Designing a minibinder against a TusA family sulfurtransferase

The site on this TusA family protein from Candidatus Acidulodesulfobacterales poses a problem of mixed chemistry. Its largely helical surface sets isoleucines and a phenylalanine among arginines, an aspartate and a glutamine, so a binder has to cover hydrocarbon without stranding polar groups away from water.

Target sequence: MDNNRKIDITGMCCSVPIIKISRELKDMQSGDILLALSDKVSMENDIPAFCRQSGNELLGLETSEQDQKLPEGTIAFYIKKG

Starting binder, 76 residues: SMHVRKEELAGVTRDELLLLMATSVDRFLREGRSREEIRAYSERMIRYWNEANGTDLPEFLLDQYPEIYARVAAQQ

This is the structural model for those sequences.
Amino acid sequence: MDNNRKIDITGMCCSVPIIKISRELKDMQSGDILLALSDKVSMENDIPAFCRQSGNELLGLETSEQDQKLPEGTIAFYIKKG
Amino acid sequence: SMHVRKEELAGVTRDELLLLMATSVDRFLREGRSREEIRAYSERMIRYWNEANGTDLPEFLLDQYPEIYARVAAQQ
């Protein structure tokens, strides 16, 4: 899936990734797509919750097993700025 | 996880904290956590944020920001 911006949140946990995603989205235009690259399965719960509460849309995610271009053990989250 | 680390909250703005808390409450309610557990977590978040930033936001989130629970409950 194409994106307008990419941030790397690998190695980050808990509240730090959500803050970085929030800050990046503030600097984007409505309809732009952010790729957030994570290595934490907990983000599969946190990012959807963030999207619901912030008015952004989670378009989907891709694991490294689904997309061989992704680094091993990573998950790409595609977030559309609302 | 209901863990929160004080050092992660350094430099987080008030609006960012409120969004973090809403995000966490949303997730915890969907996980079936009790209101008591979620309140304790929310109070720890505010306490740690105040300590990390030298701020004085009231720790009684549910009393000060009831809209957080209302937003999450309406989405269930």

All structures and binding outcomes here come from computation, not measurement. Each mutant is built on and compared with the baseline, the best design so far, and mutations are always in the binder.

Mutant 1 changes leucine 19 to isoleucine and aspartate 26 to arginine, both in helix 1. Leu19 rests against target Phe50, Gln53 and Ser54, while Asp26 touches target Ala49, salt-bridges Arg52 and hydrogen-bonds Gln53. Predicted binding is much weaker. No reliable pose emerges; repulsion from target Arg52 is plausible, though the reshaped side chain at 19 may contribute.

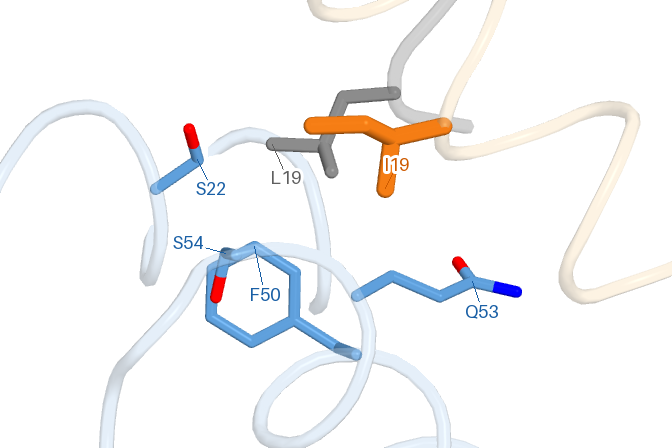
Leucine 19 to isoleucine, with the old side chain gray, the new one orange, and target residues including Phe50 and Gln53 blue. These views use one predicted model apiece and draw its polar contacts as dashes; the text goes by what most predictions agree on, which may be fewer bonds.

Mutant 2 takes loop valine 12 to proline and helix 1 leucine 20 to phenylalanine. Both originals touch target Ile19, and Leu20 also meets target Ser15 and Ile18. The pair is predicted to impair binding. Phe20 trades target Ile19 for Cys14, the binder shifts, and its Glu8 leaves target Ser15 and Val16. Either the ring or a stiffer loop could cause this displacement.

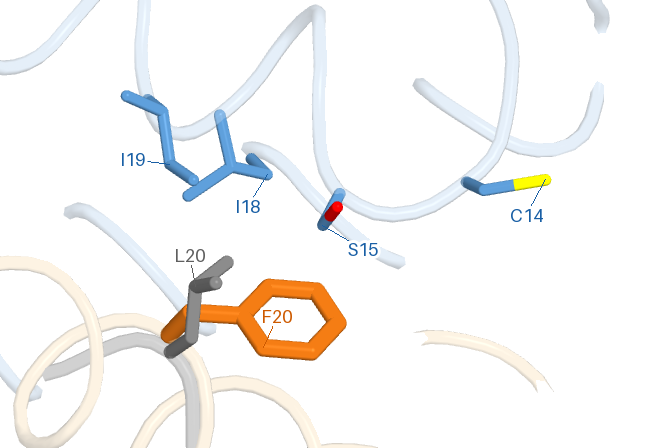
Leucine 20 to phenylalanine beside target Cys14, Ser15, Ile18 and Ile19.

Mutant 3 combines leucine 20 to asparagine, at the same isoleucine patch, with arginine 30 to lysine, where helix 1 meets the like-charged target Arg52. This is predicted to be harmful. Lys30 keeps that contact, while Asn20 hydrogen-bonds the target Ser15 backbone but loses both isoleucines, probably a poor exchange.

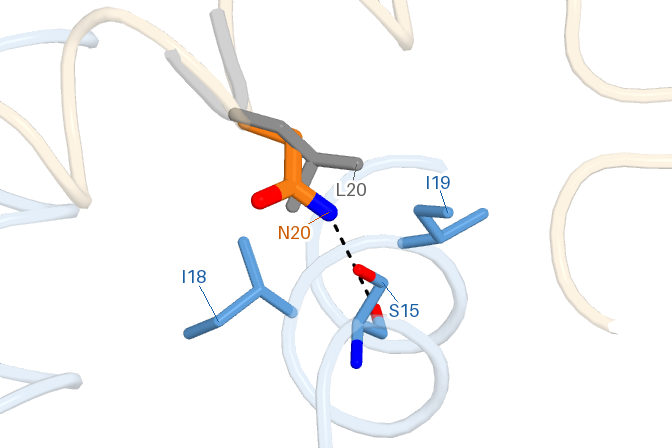
Leucine 20 to asparagine near target Ser15, Ile18 and Ile19.

Mutant 4 changes leucine 9 to phenylalanine and glutamate 16 to arginine. Loop residue Leu9 grazes target Ser15; Glu16, in helix 1, lies against target Ile19 and salt-bridges Arg23. Predicted binding is far weaker, and the binder cannot be placed confidently. Turning an attraction to Arg23 into repulsion is the likely cost.

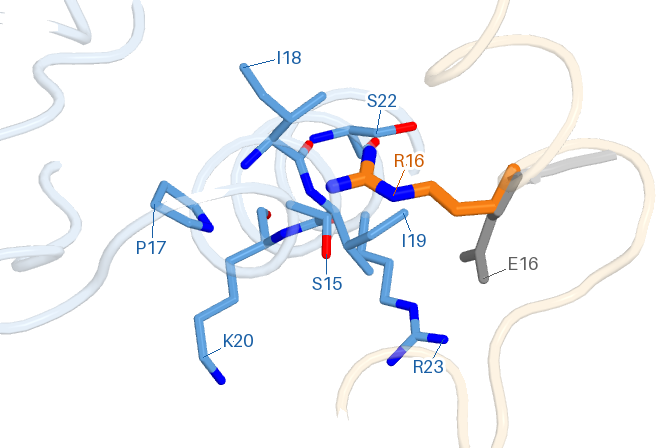
Glutamate 16 to arginine, overlaid on the baseline pose near target Ile19 and Arg23.

Mutant 5 carries glutamate 8 to tryptophan and glutamate 16 to tyrosine. From its loop, Glu8 hydrogen-bonds target Ser15 and touches Val16, while Glu16 pairs with target Arg23. These mutations are predicted to be very harmful. There is no dependable structure, but neither aromatic ring could replace the salt bridge.

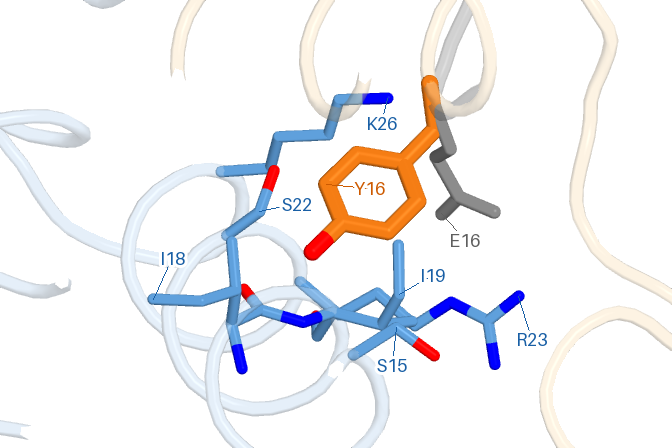
Glutamate 16 to tyrosine, overlaid on the baseline pose near target Ile19 and Arg23.

Mutant 6 alters helix 1 with threonine 23 to methionine and arginine 27 to tyrosine. Thr23 contacts target Ala49 and Phe50; Arg27 touches target Asn45 and salt-bridges Asp46. The combination is predicted to be harmless but no improvement, so the baseline stands. Met23 additionally reaches target Ile18 and Gln53, whereas Tyr27 keeps only Asn45. Added packing may offset the lost charge pair.

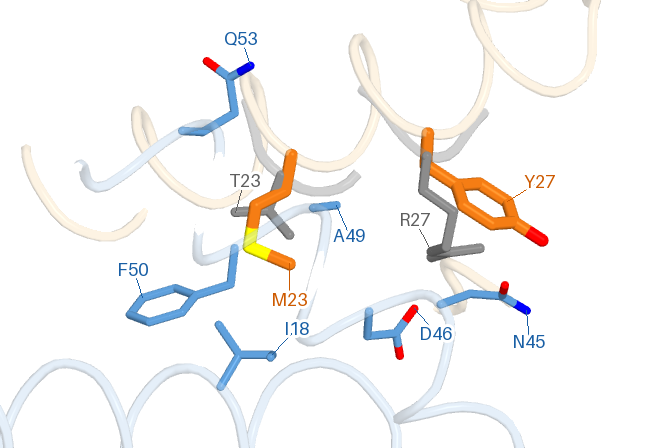
Threonine 23 to methionine and arginine 27 to tyrosine, with target Ile18, Asp46 and Phe50.

Mutant 7 changes aspartate 26 to isoleucine and arginine 30 to tryptophan, replacing both neighbours of target Arg52. It is predicted to impair binding severely. Ile26 still touches target Ala49 and Gln53 but makes neither polar bond, and Trp30 settles on target Pro48 and Ala49. Binder Val12 and Leu19 also lose contacts. Hydrophobic bulk seems a poor substitute at this charged spot.

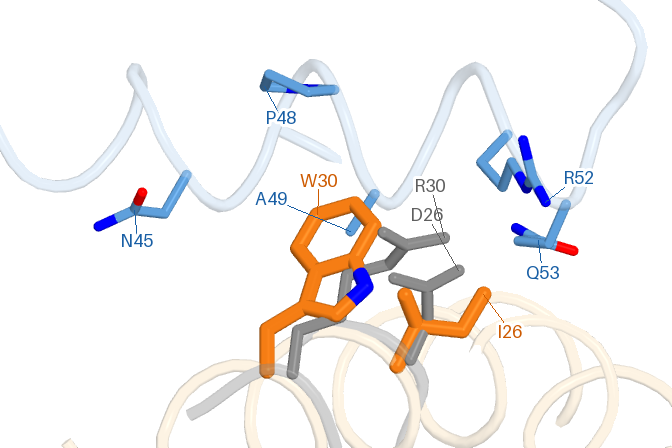
Aspartate 26 to isoleucine and arginine 30 to tryptophan, with target Ala49, Arg52 and Gln53.

Mutant 8 pairs leucine 9 to threonine, on the fringe of target Ser15, with glutamate 16 to arginine, opposite target Arg23. Predicted binding is much weaker, with no trustworthy pose. A similar result with a different residue at 9 casts suspicion on the charge reversal.

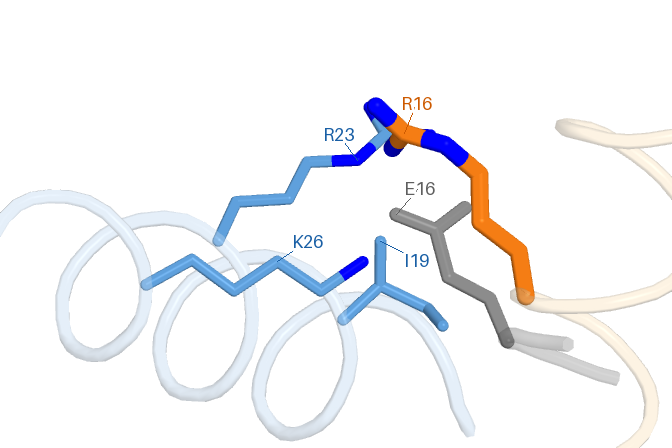
Glutamate 16 to arginine on the baseline pose, with target Ile19, Arg23 and Lys26.

Mutant 9 takes threonine 23 to phenylalanine and arginine 27 to glutamine, replacing the partners of target Phe50 and Asp46. The pair is predicted to be highly harmful. Its placement is uncertain, but a rigid ring may fit less easily than flexible methionine, leaving the lost salt bridge uncompensated.

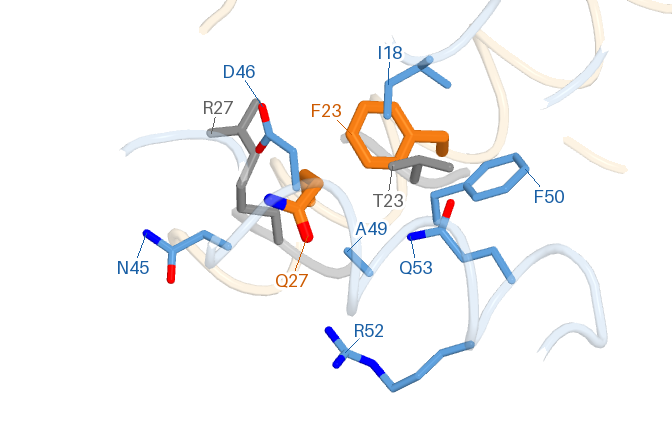
Threonine 23 to phenylalanine and arginine 27 to glutamine, with target Asp46, Ala49 and Phe50.

Mutant 10 changes glycine 11 to aspartate and glutamate 16 to arginine. Both originals engage target Arg23, Gly11 through its loop backbone. Predicted binding is far weaker, and no convincing complex forms. A nearby acid apparently cannot rescue the reversal, and losing glycine may itself strain the loop.

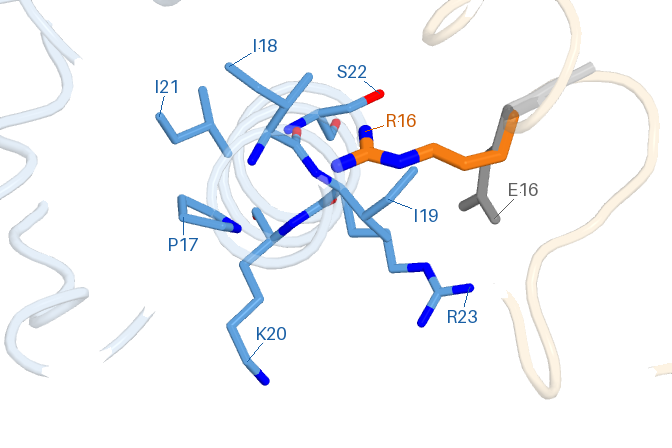
Glutamate 16 to arginine on the baseline pose, with target Ile19, Ser22 and Arg23.

Mutant 11 combines leucine 9 to valine with glutamate 59 to aspartate. Leu9 skims target Ser15, and Glu59, in helix 3, has no regular target partner. This is predicted to be helpful, and both mutations enter the baseline. Neither new residue gains contacts, but binder Glu8 adds a backbone hydrogen bond to target Ser15, and binder Val72 now meets target Gln53. The benefit may be indirect.

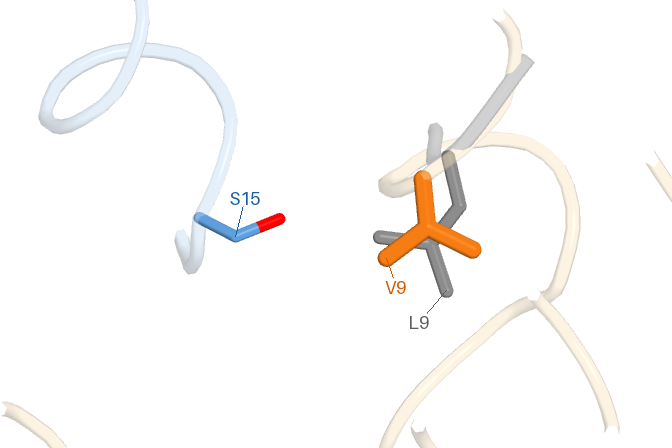
Leucine 9 to valine beside target Ser15.

Mutant 12 changes arginine 35 to proline in helix 2 and glutamine 64 to glutamate in helix 3, neither in steady contact with the target. Predicted binding is about the same, and the baseline stays. Both positions remain outside the interface, which probably explains the indifference.

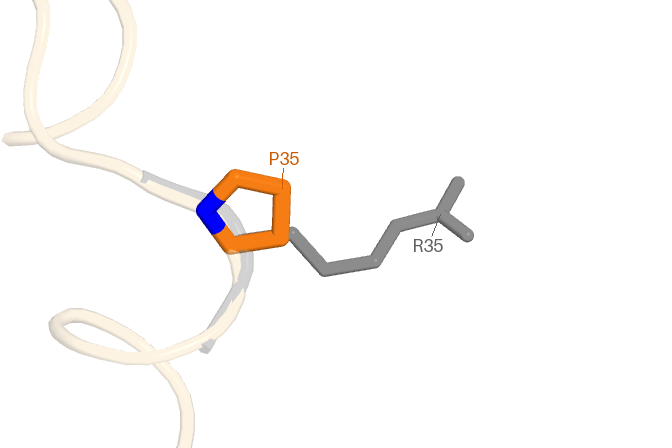
Arginine 35 to proline, with no target residue near enough to show.

Mutant 13 carries valine 12 to tryptophan and leucine 19 to threonine. Val12 covers target Ile19, and Leu19 spans target Phe50, Gln53 and Ser54. Together they are predicted to impair binding. Trp12 adds target Ser15, but binder Glu8 loses its backbone bond there, and Thr19 retains only Phe50. Threonine may be too short, or tryptophan may crowd the loop.

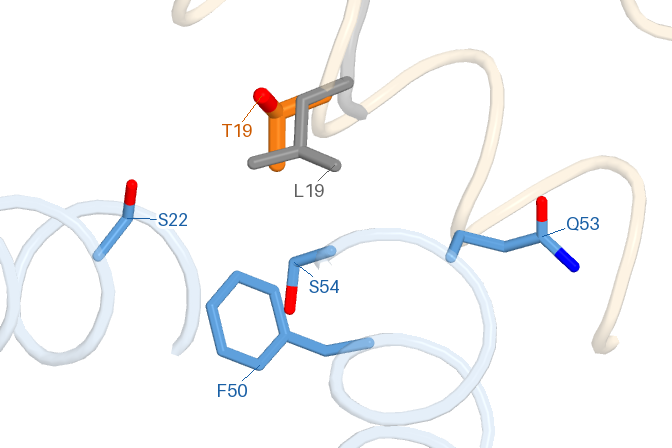
Leucine 19 to threonine near target Phe50, Gln53 and Ser54.

Mutant 14 takes arginine 27 to lysine and leucine 57 to aspartate. Arg27 engages target Asn45 and Asp46, while loop residue Leu57 has no lasting target contact. The mutations are predicted to improve binding, and both are carried forward. Lys27 preserves the packing and salt bridge, and Asp57 stays clear of the target, so the contacts do not explain the gain.

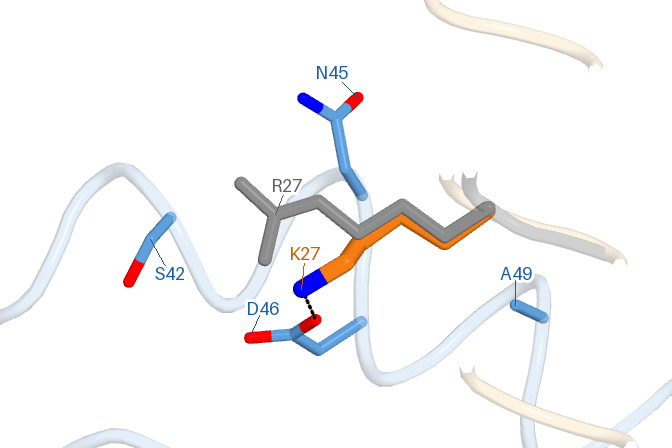
Arginine 27 to lysine beside target Asn45 and Asp46.

Mutant 15 changes leucine 19 to phenylalanine and leucine 20 to phenylalanine, over target Phe50 and the isoleucine patch respectively. Predicted binding is weaker. Phe19 keeps its neighbours, and Phe20 again swaps target Ile19 for Cys14. Binder Glu31 gains a hydrogen bond to target Asn45, while binder Arg71 loses one to target Gln53. The rings may seat the helix less well.

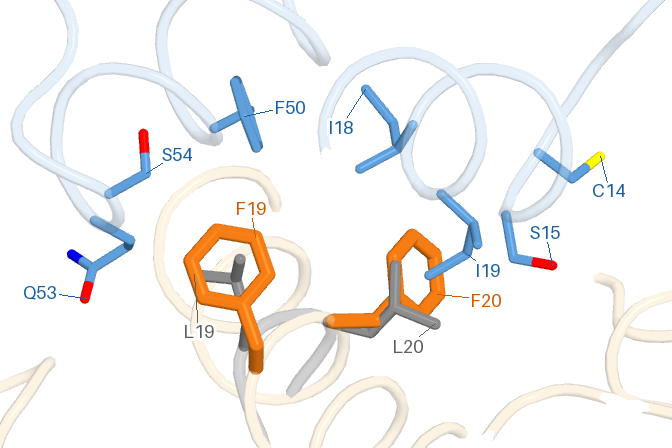
Leucines 19 and 20 to phenylalanine, with target Cys14, Ile18, Phe50 and Gln53.

Mutant 16 pairs leucine 20 to tyrosine, over target Ser15, Ile18 and Ile19, with arginine 30 to lysine, beside target Arg52. It is predicted to be harmless, and is not adopted. Tyr20 packs as phenylalanine does but also hydrogen-bonds the target Ser15 backbone, perhaps compensating for leaving Ile19. Lys30 remains next to Arg52, and its tolerance here suggests that asparagine is the liability in mutant 3.

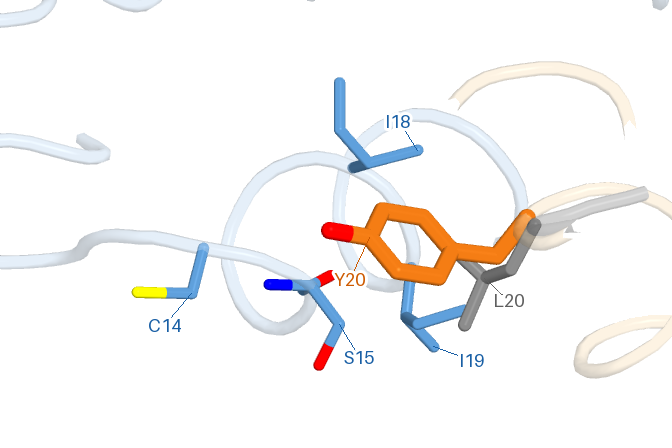
Leucine 20 to tyrosine near target Cys14, Ser15 and Ile18.

Mutant 17 changes glutamate 16 to aspartate and arginine 30 to tyrosine, residues that meet target Arg23 and Arg52 respectively. This is predicted to be harmful. Asp16 keeps the salt bridge but loses packing against Arg23, Tyr30 only brushes Arg52, and binder Gly11 and Val12 lose their contacts. Reach may matter at 16 as well as charge, although tyrosine could share the blame.

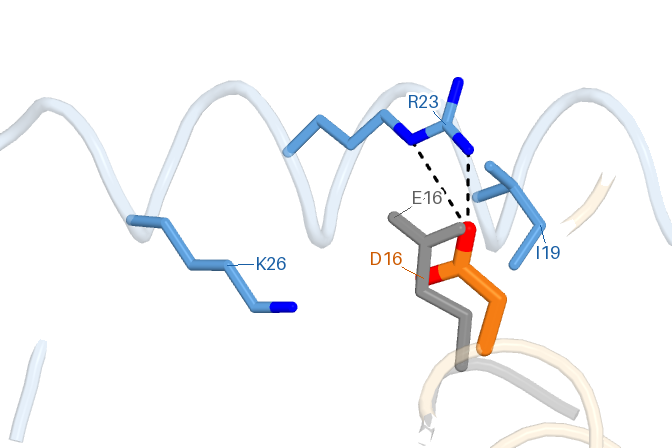
Glutamate 16 to aspartate near target Ile19, Arg23 and Lys26.

Mutant 18 takes threonine 13 to isoleucine and leucine 19 to tyrosine. Loop residue Thr13 scarcely reaches target Arg23, and Leu19 sits on target Phe50, Gln53 and Ser54. Predicted binding comes out weaker. Ile13 stays peripheral, Tyr19 loses Phe50, and binder Leu20 slips off target Ile19, suggesting poorer hydrophobic packing.

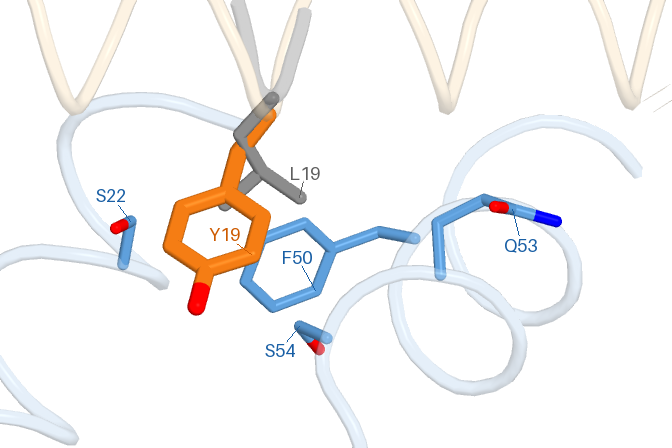
Leucine 19 to tyrosine near target Phe50, Gln53 and Ser54.

Mutant 19 changes arginine 71 to histidine and glutamine 75 to leucine. Both originals hydrogen-bond target Gln53 from helix 3. The pair is predicted to impair binding. His71 has no stable contact and Leu75 merely grazes Gln53, so the missing hydrogen bonds are the likely cause.

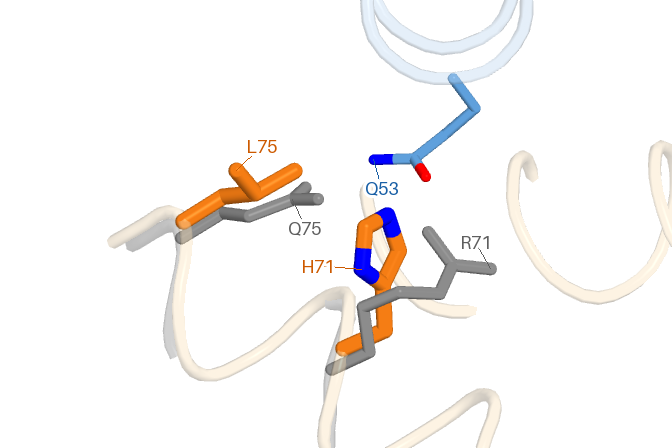
Arginine 71 to histidine and glutamine 75 to leucine beside target Gln53.

The best design is mutant 14, carrying leucine 9 to valine, arginine 27 to lysine, leucine 57 to aspartate and glutamate 59 to aspartate. Its predicted binding is much stronger than that of the starting binder, and its interface is modelled with confidence.

Final sequence: SMHVRKEEVAGVTRDELLLLMATSVDKFLREGRSREEIRAYSERMIRYWNEANGTDDPDFLLDQYPEIYARVAAQQ

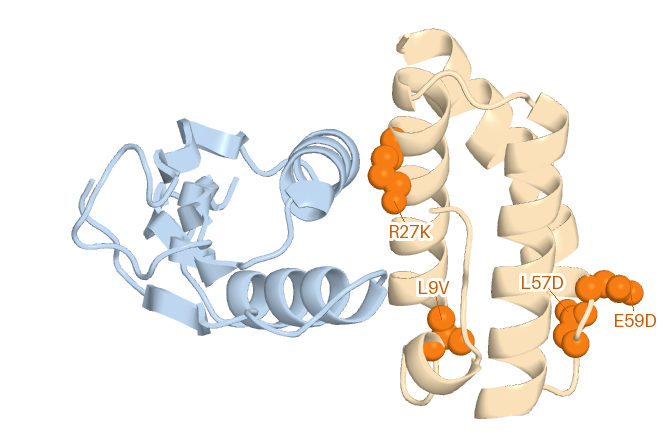
The final complex, with the target pale blue, the binder pale orange and mutated side chains as orange spheres.

The predictions favor a binder helix with a hydrophobic middle flanked by complementary charges. Leu19 covers target Phe50, Leu20 covers target Ile18 and Ile19, and Thr23 meets target Ala49 and Phe50. Around them, Glu16, Asp26 and Lys27 pair with target Arg23, Arg52 and Asp46 respectively. The binder loop contributes Glu8, Gly11 and Val12, and helix 3 offers target Gln53 the long polar side chains of Arg71 and Gln75.

Because mutations come in pairs, individual preferences remain inferences. The predictions argue most strongly against removing the acids at 16 and 26, and they also disfavor replacing Leu19, putting phenylalanine at 20 or 23, or putting asparagine at 20. Tyrosine at 20 is tolerated, as is methionine at 23 with tyrosine at 27. The predicted gains come from keeping the central contacts intact while making conservative changes at the rim together with changes away from the interface.